Researcher: The target is the ferrous iron transporter FeoA-like domain-containing protein from unclassified Verrucomicrobiota.
Target sequence: MKRSNKETCCASAARRRLNELPSGSRGVVHHIETAETALHRLMAMGLCVGREIKVVRQGNPLILGLLGARIGVSSRLAHHVVVQPSCCGSTRDCQS
Starting nanobody, numbered sequentially along the chain: EVQLVESGGGLVQPGGSLRLSCAASGRTSSIQAMAWFRQAPGQEREFVAGIIVSDGETLYADSVRGRFTNSRDNSKNTLYLQMNSLRAEDTAVYYCAADEMFIVDEWERASGFDYWGQGTLVTVSS

Backbone model:
């Protein structure tokens, strides 16, 4: 009876809304519940299905890491972005 | 939706002061950044001052640094611009802008703001 009995990042993480991930988390965008004009601007900057992102700092604003940029996003807008959490994930190009 | 209404513009002598106000209404809890822009006749709209709502961090255009103070009353969702030591070149229509997001290091651009007020005219003249 030895060793850690908890996996760290990469363990069976459930999909989460962007505003539910802790600071420092990484994840891959699974889908975006869009009807908001502001979300369309985020999508034009590369926030799309399959994009790896980082939660630099959780809060309102949430500081999002996206393609080398840091973006402050309201918690309300972040709620509409569904992410597959990852700590070892890779990024692929956005699909339109 | 977010609505923005500016007030406080007027005629003032060089060296004088004015205080502009921008009242925000609607979905104000989602606002993450607010800014002042201005446009003089024949000129492009230019950034004057901005504020990150959550921590009060402010940024100023070099042309106004040390003369203008940007501040916000969170309880009233109102942005203020205290303009001191006014000069003729400060004459412009001043616009309030707001957005639910901002790009660190690039939020000074007008294209980064979804919500705009109608503008208030400031004339600096003897």
């Amino acid at each position: 009876m030895k060793r850690s009995n908890k996996e760290t990042c990469c363990a069976s993480a459930a999909r989460r809304r962007l505003n539910e991930l802790p600071s420092g988390s990484r994840g891959v965008v699974h889908h975006i519940e869009t009807a908001e004009t502001a979300l369309h601007r985020l999508m034009a900057m590369g926030l799309c299905v399959g994009r790896e992102i980082k939660v630099v700092r959780q809060g309102n604003p949430l500081i999002l890491g996206l393609l080398g940029a840091r973006i402050g996003v309201s918690s309300r807008l972040a709620h509409h972005v569904v992410v597959q959490p990852s700590c070892c994930g890779s990024t692929r190009d956005c699909q339109s | 939706e977010v609505q923005l209404v500016e007030s406080g513009g007027g005629l003032v002598q060089p060296g004088g002061s004015l205080r502009l106000s921008c009242a925000a209404s609607g979905r104000t809890s989602s606002i993450q950044a607010m800014a002042w822009f201005r446009q003089a006749p024949g000129q492009e709209r230019e950034f004057v001052a901005g504020i990150i709502v959550s921590d009060g961090e402010t940024l100023y255009a070099d042309s106004v640094r040390g003369r203008f103070t940007n501040s916000r009353d969170n309880s009233k969702n109102t942005l203020y611009l205290q303009m001191n030591s006014l000069r003729a070149e400060d004459t412009a229509v001043y616009y309030c802008a707001a957005d639910e997001m901002f790009i660190v290091d690039e939020w000074e651009r007008a294209s980064g703001f979804d919500y705009w007020g109608q503008g208030t005219l400031v004339t600096v003249s003897s």
The structures and binding effects discussed here are all computed; none has been measured. Take R27D/D99I first, with R27 in the binder's CDR1 and D99 in its CDR3. Will the target be bound less tightly after this double mutation?

Modeller: Yes, less tightly, by prediction. In the starting design, the binder's R27 packs against the target's R76, although the two carry like charges. The binder's D99 forms a salt bridge with the target's R41. The variant gives no pose reliable enough to show what D27 and I99 do instead. A likely factor is that isoleucine has no charge to pair with R41, but the two mutations come together, so neither can be blamed alone. The starting design remains the current lead.

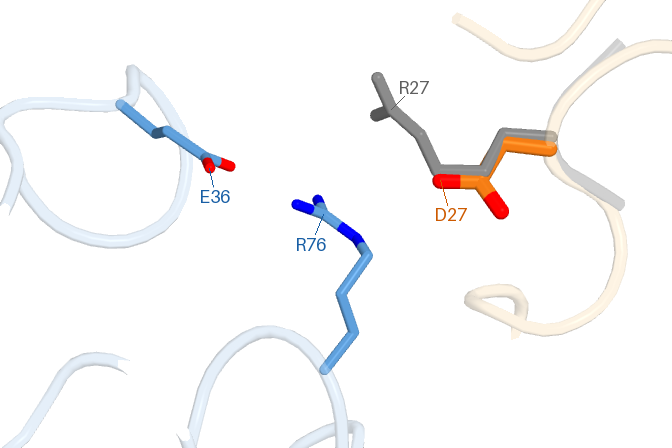
Close-up of R27D, with the old side chain in gray, the new one in orange and the target's E36 and R76 in blue. The close-ups each come from a single predicted structure, whose polar contacts are dashed; the text follows the consensus of the predictions, so the two can differ.

Researcher: Next is E106Q, in CDR3. What would you expect it to do to the strength of binding, if anything?

Modeller: Probably strengthen it. Yet E106 has no lasting contact with the target in the model, and neither does Q106. The mutation removes a negative charge while keeping a side chain of similar size, but the contacts don't show why that should help. As a single mutation, it does at least own the predicted gain. E106Q becomes the current lead.

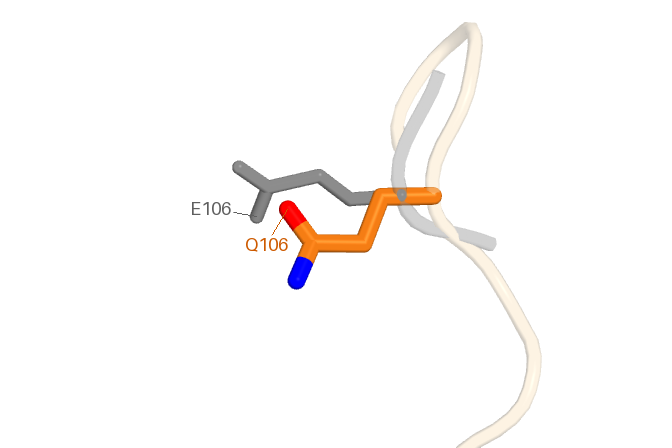
Close-up of E106Q, where no target residue is close enough to be drawn.

Researcher: Now F102L/G112T, both in CDR3 and built on that lead. Does this pair improve binding to the target?

Modeller: No, it makes predicted binding much worse. F102 packs on the target's P61 and G72, and its backbone pairs with the backbone of G72. G112 uses its own backbone to hydrogen-bond R41. In the variant, neither new residue can be placed with confidence. Leucine is smaller than phenylalanine and lacks the aromatic ring, so poorer packing at 102 may contribute, but this variant can't separate that from G112T. The lead is unchanged.

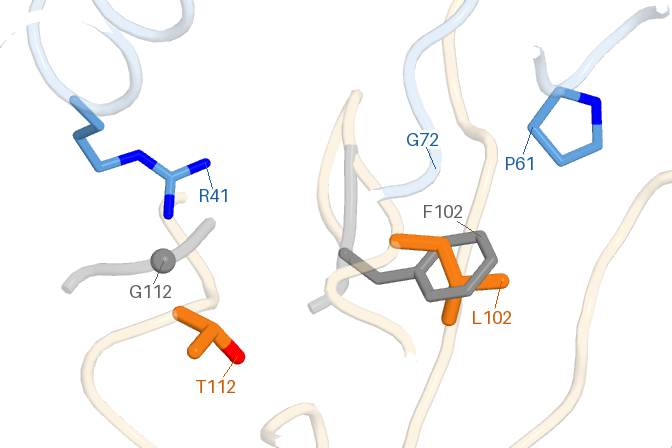
Close-up of F102L and G112T, with the target's R41, P61 and G72.

Researcher: Consider S29M/D99Q, which pairs a CDR1 position with a CDR3 one. Will the target be bound less tightly after it?

Modeller: Yes, less tightly, according to the model. S29 hydrogen-bonds the target's N60 through its backbone, and M29 still does, as a backbone contact can survive a new side chain. The difference shows at 99: D99 has its salt bridge with R41, whereas Q99 has no steady target contact. Glutamine is polar but uncharged, so losing the charge pair is a plausible reason. Still, S29M could contribute too. The lead stays E106Q.

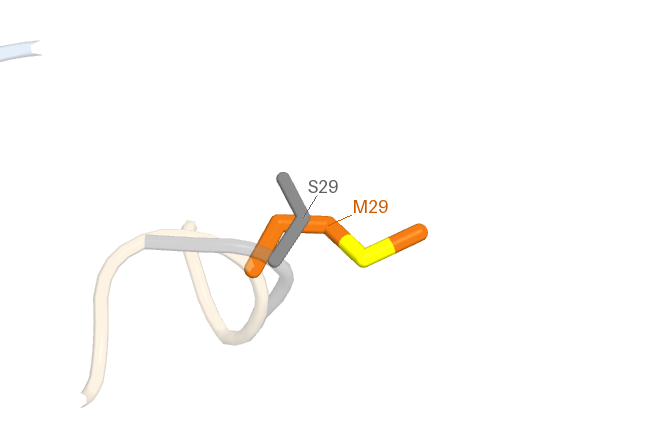
Close-up of S29M, where no target residue is close enough to be drawn.

Researcher: Back to position 102, this time with F102W alone. What would you expect it to do to the strength of binding?

Modeller: Probably weaken it, and by a large margin. The lead has F102 against P61 and G72, with the backbone pairing to G72. No trustworthy placement emerges for W102. Tryptophan keeps the aromatic character but is bulkier, so my inference is that the space beside P61 and G72 doesn't readily take the extra size. The lead keeps F102.

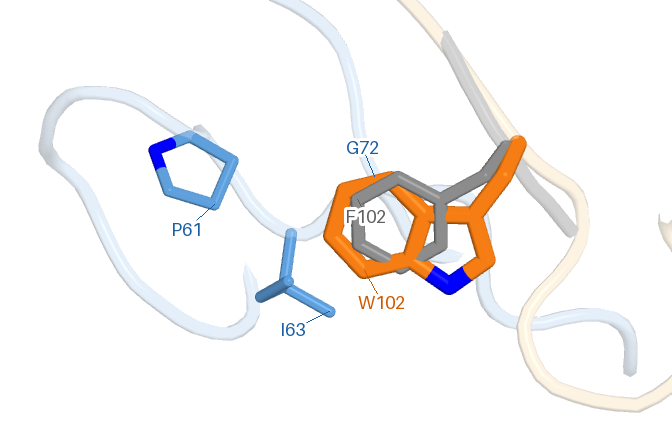
Close-up of F102W, with the target's P61, I63 and G72.

Researcher: What about S29Y/E100K, again one mutation in CDR1 and one in CDR3? Does it improve binding?

Modeller: No, the prediction is much worse. S29 offers its backbone hydrogen bond to N60. E100 does more: it forms a salt bridge with the target's R76, packs on L77 and pairs backbone to backbone with S74, despite sitting near the like-charged E36. The model can't confidently position Y29 or K100. Lysine reverses the charge at 100, which would set positive against positive at R76, a probable source of trouble. S29Y was changed as well, so the blame stays shared, and the lead stands.

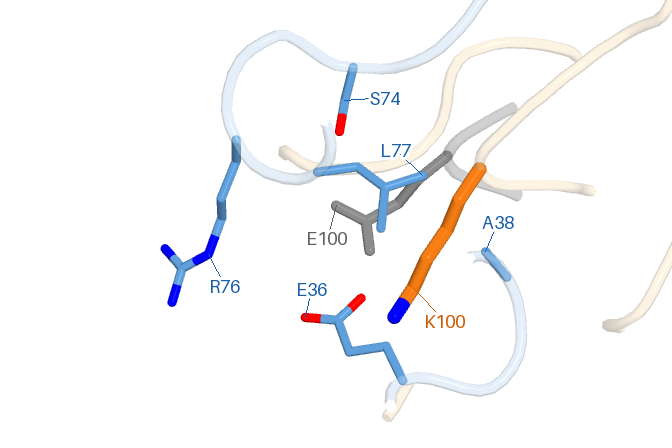
Close-up of E100K, with the target's E36, A38, S74, R76 and L77.

Researcher: Then Q32I/F102S, in CDR1 and CDR3. Will the target be bound less tightly?

Modeller: Yes, far less tightly, as modelled. Q32 hydrogen-bonds N60 and packs on N60, P61 and S74, while F102 covers P61 and G72. Both positions lose a confident placement in the variant. Isoleucine can't make a side-chain hydrogen bond, and serine is too small to replace phenylalanine's packing. Either change could hurt, and the pair doesn't say how much each does. E106Q is still the lead.

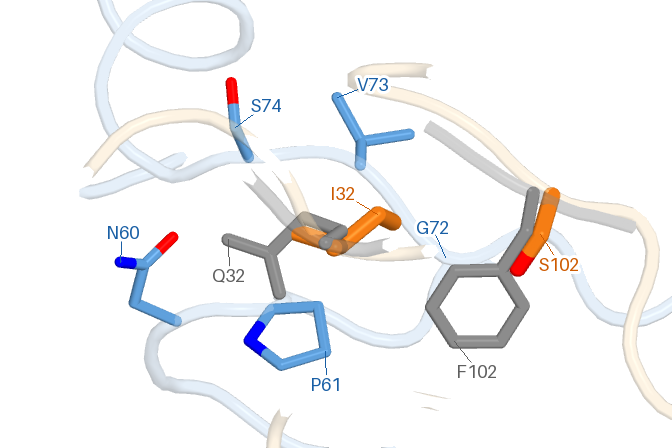
Close-up of Q32I and F102S, with the target's N60, P61, G72, V73 and S74.

Researcher: Let me try S30G/V104H, in CDR1 and CDR3. What effect on binding strength would you expect?

Modeller: Probably a weaker predicted interaction. S30 only grazes the target's S74 and R76, and G30 still grazes S74, so little changes there. V104 pairs backbone to backbone with R70 and packs on it. H104 keeps the packing but loses the backbone pairing. That loss is the clearest clue to the result, though S30G can't be excluded. V104 remains in the current lead.

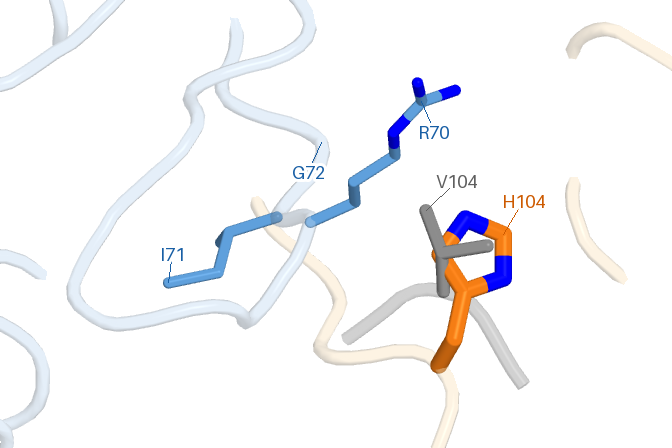
Close-up of V104H, with the target's R70, I71 and G72.

Researcher: Now E57R/M101F, in CDR2 and CDR3. Does it improve binding to the target?

Modeller: Yes, by prediction. The visible change is at 101. M101 packs on the target's R41, L42 and V73, while the larger, aromatic F101 reaches A38, R41, L42, M45, I71 and V73. Elsewhere, V104 gains packing on I63 and I71, and D105 gains a salt bridge with R70, while Q32 stops packing on N60. Position 57 has no steady target contact with either residue. It's tempting to credit F101's broader packing, but this variant doesn't isolate it from E57R. The new lead carries E57R/M101F/E106Q.

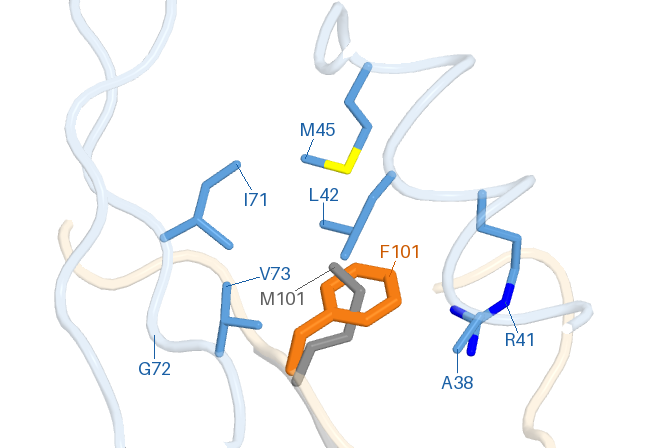
Close-up of M101F, with the target's A38, R41, L42, M45, I71, G72 and V73.

Researcher: With that background in place, take F102L by itself. Will the target be bound less tightly?

Modeller: Yes, much less tightly in the prediction. F102 still packs on P61 and G72 and pairs with G72's backbone in this lead, and L102 has no dependable pose. With no partner mutation this time, the predicted loss belongs to F102L. Leucine is greasy too, so hydrophobicity alone seems insufficient; the missing aromatic ring and its bulk probably matter. The lead is unchanged.

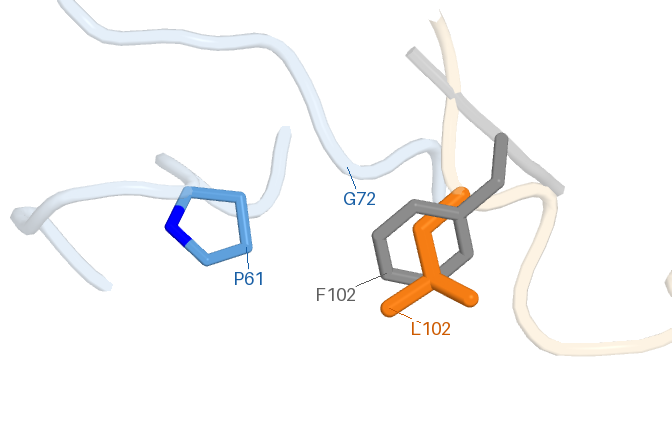
Close-up of F102L, with the target's P61 and G72.

Researcher: And D114G, near the end of CDR3? What would you expect it to do to binding strength, if anything?

Modeller: Probably nothing much. That's surprising from the contacts. D114 forms a salt bridge with R41, hydrogen-bonds the backbone of A38 through its side chain, and packs on T37 and A38. G114 merely grazes R41. The model also loses S29's backbone hydrogen bond to N60, S54's packing on P61 and a hydrogen bond from E100 to S74. These losses don't explain a roughly neutral result, and they warn against judging a design by counting contacts. D114 stays in the lead.

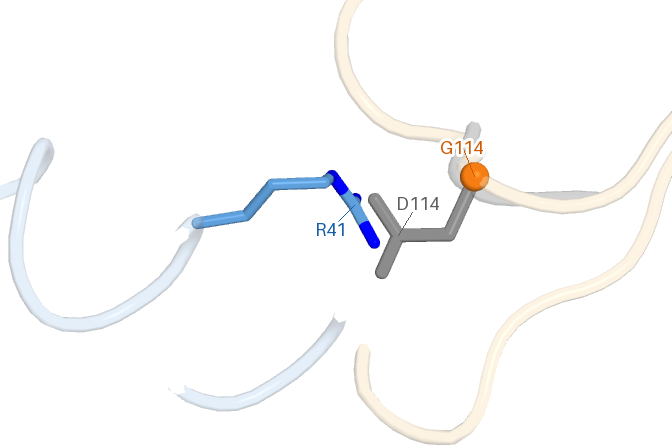
Close-up of D114G, with the old binder laid onto the new pose and the target's R41 drawn.

Researcher: Let's look at D99E/F113Y, both in CDR3. Does it improve binding?

Modeller: No, it makes predicted binding worse. E99 keeps the salt bridge with R41, and Y113, like F113, only brushes that residue. The losses lie elsewhere: E100's hydrogen bond to S74, and V104's packing on I63 and I71. Glutamate has the same charge as aspartate but is longer, so the extra length may disturb the neighbouring loop. F113Y is an alternative cause that this variant leaves open. The lead keeps D99 and F113.

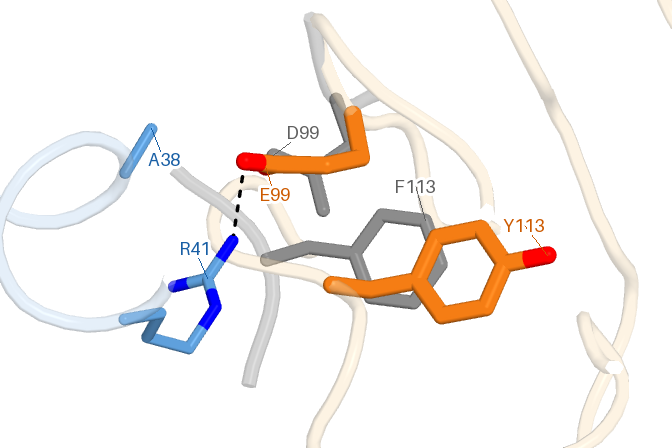
Close-up of D99E and F113Y, with the target's A38 and R41.

Researcher: Next, V104A alone. Will the target be bound less tightly after it?

Modeller: Yes, far less tightly, the model predicts. V104 packs on I63, R70 and I71 and pairs with R70's backbone. A104 keeps that pairing and the packing on R70 but loses both isoleucines. Alanine's smaller side chain is the likely reason. Two other contacts also vanish: E100's hydrogen bond to S74 and D105's salt bridge with R70. So the backbone pairing isn't enough by itself, and V104 stays.

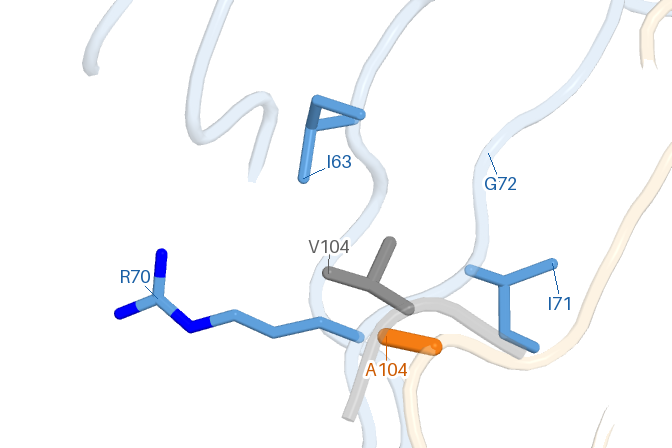
Close-up of V104A, with the target's I63, R70, I71 and G72.

Researcher: What would F101K do to the strength of binding?

Modeller: Probably weaken it a great deal. F101 packs across A38, R41, L42, M45, I71 and V73, a mostly hydrophobic patch. K101 has no pose that can be relied on. Lysine would bring a positive charge to greasy surroundings that also include the positively charged R41, which plausibly accounts for the drop. The current lead keeps F101.

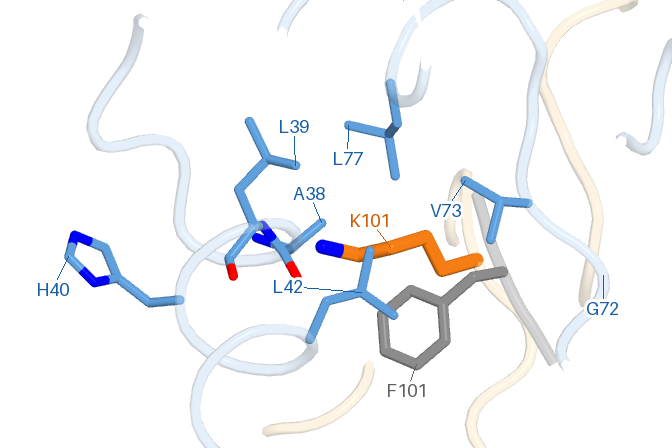
Close-up of F101K, with the variant laid onto the earlier design's pose and the target's A38, L39, H40, L42, G72, V73 and L77.

Researcher: Then F101M, which restores the starting residue at that position. Does it improve binding to the target?

Modeller: Yes, by prediction, even though the contacts seem to argue against it. F101 packs on six target residues, while M101 packs only on L42. The contacts don't explain the gain. The result does change how E57R/M101F should be read: since methionine is now favoured over phenylalanine, the earlier improvement more likely came from E57R, although that mutation was never tried alone. The new lead has M101 and keeps E57R/E106Q.

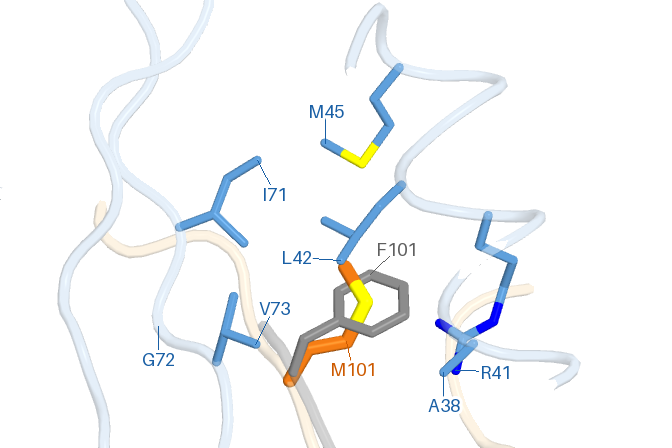
Close-up of F101M, with the target's A38, R41, L42, M45, I71, G72 and V73.

Researcher: Try F102W again, now on this lead. Will the target be bound less tightly?

Modeller: Yes, far less tightly, as computed. This time W102 can be placed. It packs on I63 and G72 and keeps the backbone pairing with G72, but it no longer packs on P61, where F102 did. M101 also gains packing on I71. The new contacts evidently don't compensate, and tryptophan's greater bulk is again the likeliest reason. F102 stays in the lead.

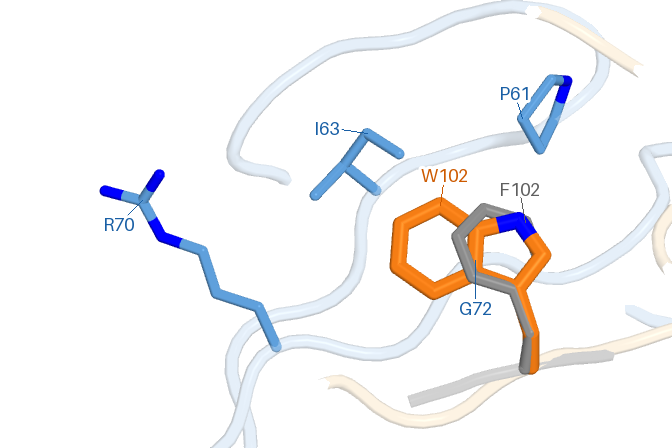
Close-up of F102W, with the target's P61, I63, R70 and G72.

Researcher: Which design comes out best overall, and how does it differ from the start?

Modeller: It's the starting nanobody with E57R/E106Q, predicted to bind far better than the start.
Final sequence: EVQLVESGGGLVQPGGSLRLSCAASGRTSSIQAMAWFRQAPGQEREFVAGIIVSDGRTLYADSVRGRFTNSRDNSKNTLYLQMNSLRAEDTAVYYCAADEMFIVDQWERASGFDYWGQGTLVTVSS

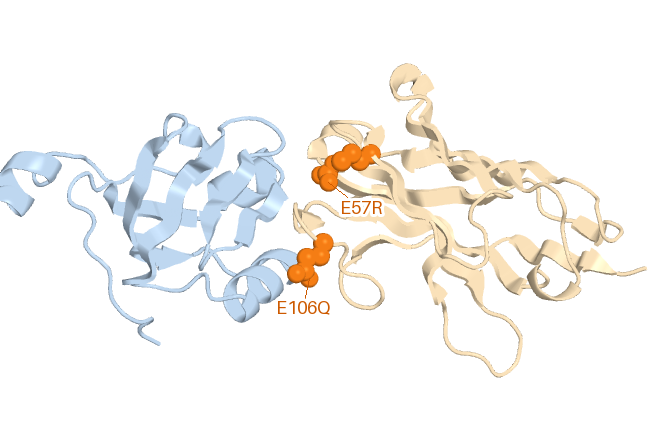
The whole final complex, with the target in pale blue, the binder in pale orange and the side chains that differ from the start as orange spheres.

Researcher: So what does this target want from a binder?

Modeller: The predictions favour a CDR3 that carries most of the interface. Position 102 gives the firmest lesson: keep phenylalanine against P61 and G72. Leucine and tryptophan are each much worse alone, and serine is much worse alongside Q32I. At 104, valine suits the strand around R70 and I71. Alanine is much worse, and histidine is worse in a pair.

Position 101 calls for an uncharged, hydrophobic side chain facing L42. Methionine is favoured over phenylalanine, and lysine should be avoided.

Acidic residues suit the target's arginines. E100 faces R76, and its reversal to lysine accompanies a large loss, though S29Y was present too. D99 faces R41, and isoleucine, glutamine and even glutamate all accompany worse predictions, each with a second mutation. D105 pairs with R70 but wasn't varied. D114 looks more tolerant, since glycine is roughly neutral there.

In CDR1, a polar Q32 fits beside N60, though its only replacement came with F102S. Finally, E106Q and probably E57R help without touching the target, so positions outside the contact area deserve testing too, and a longer list of contacts shouldn't be mistaken for a stronger predicted binder.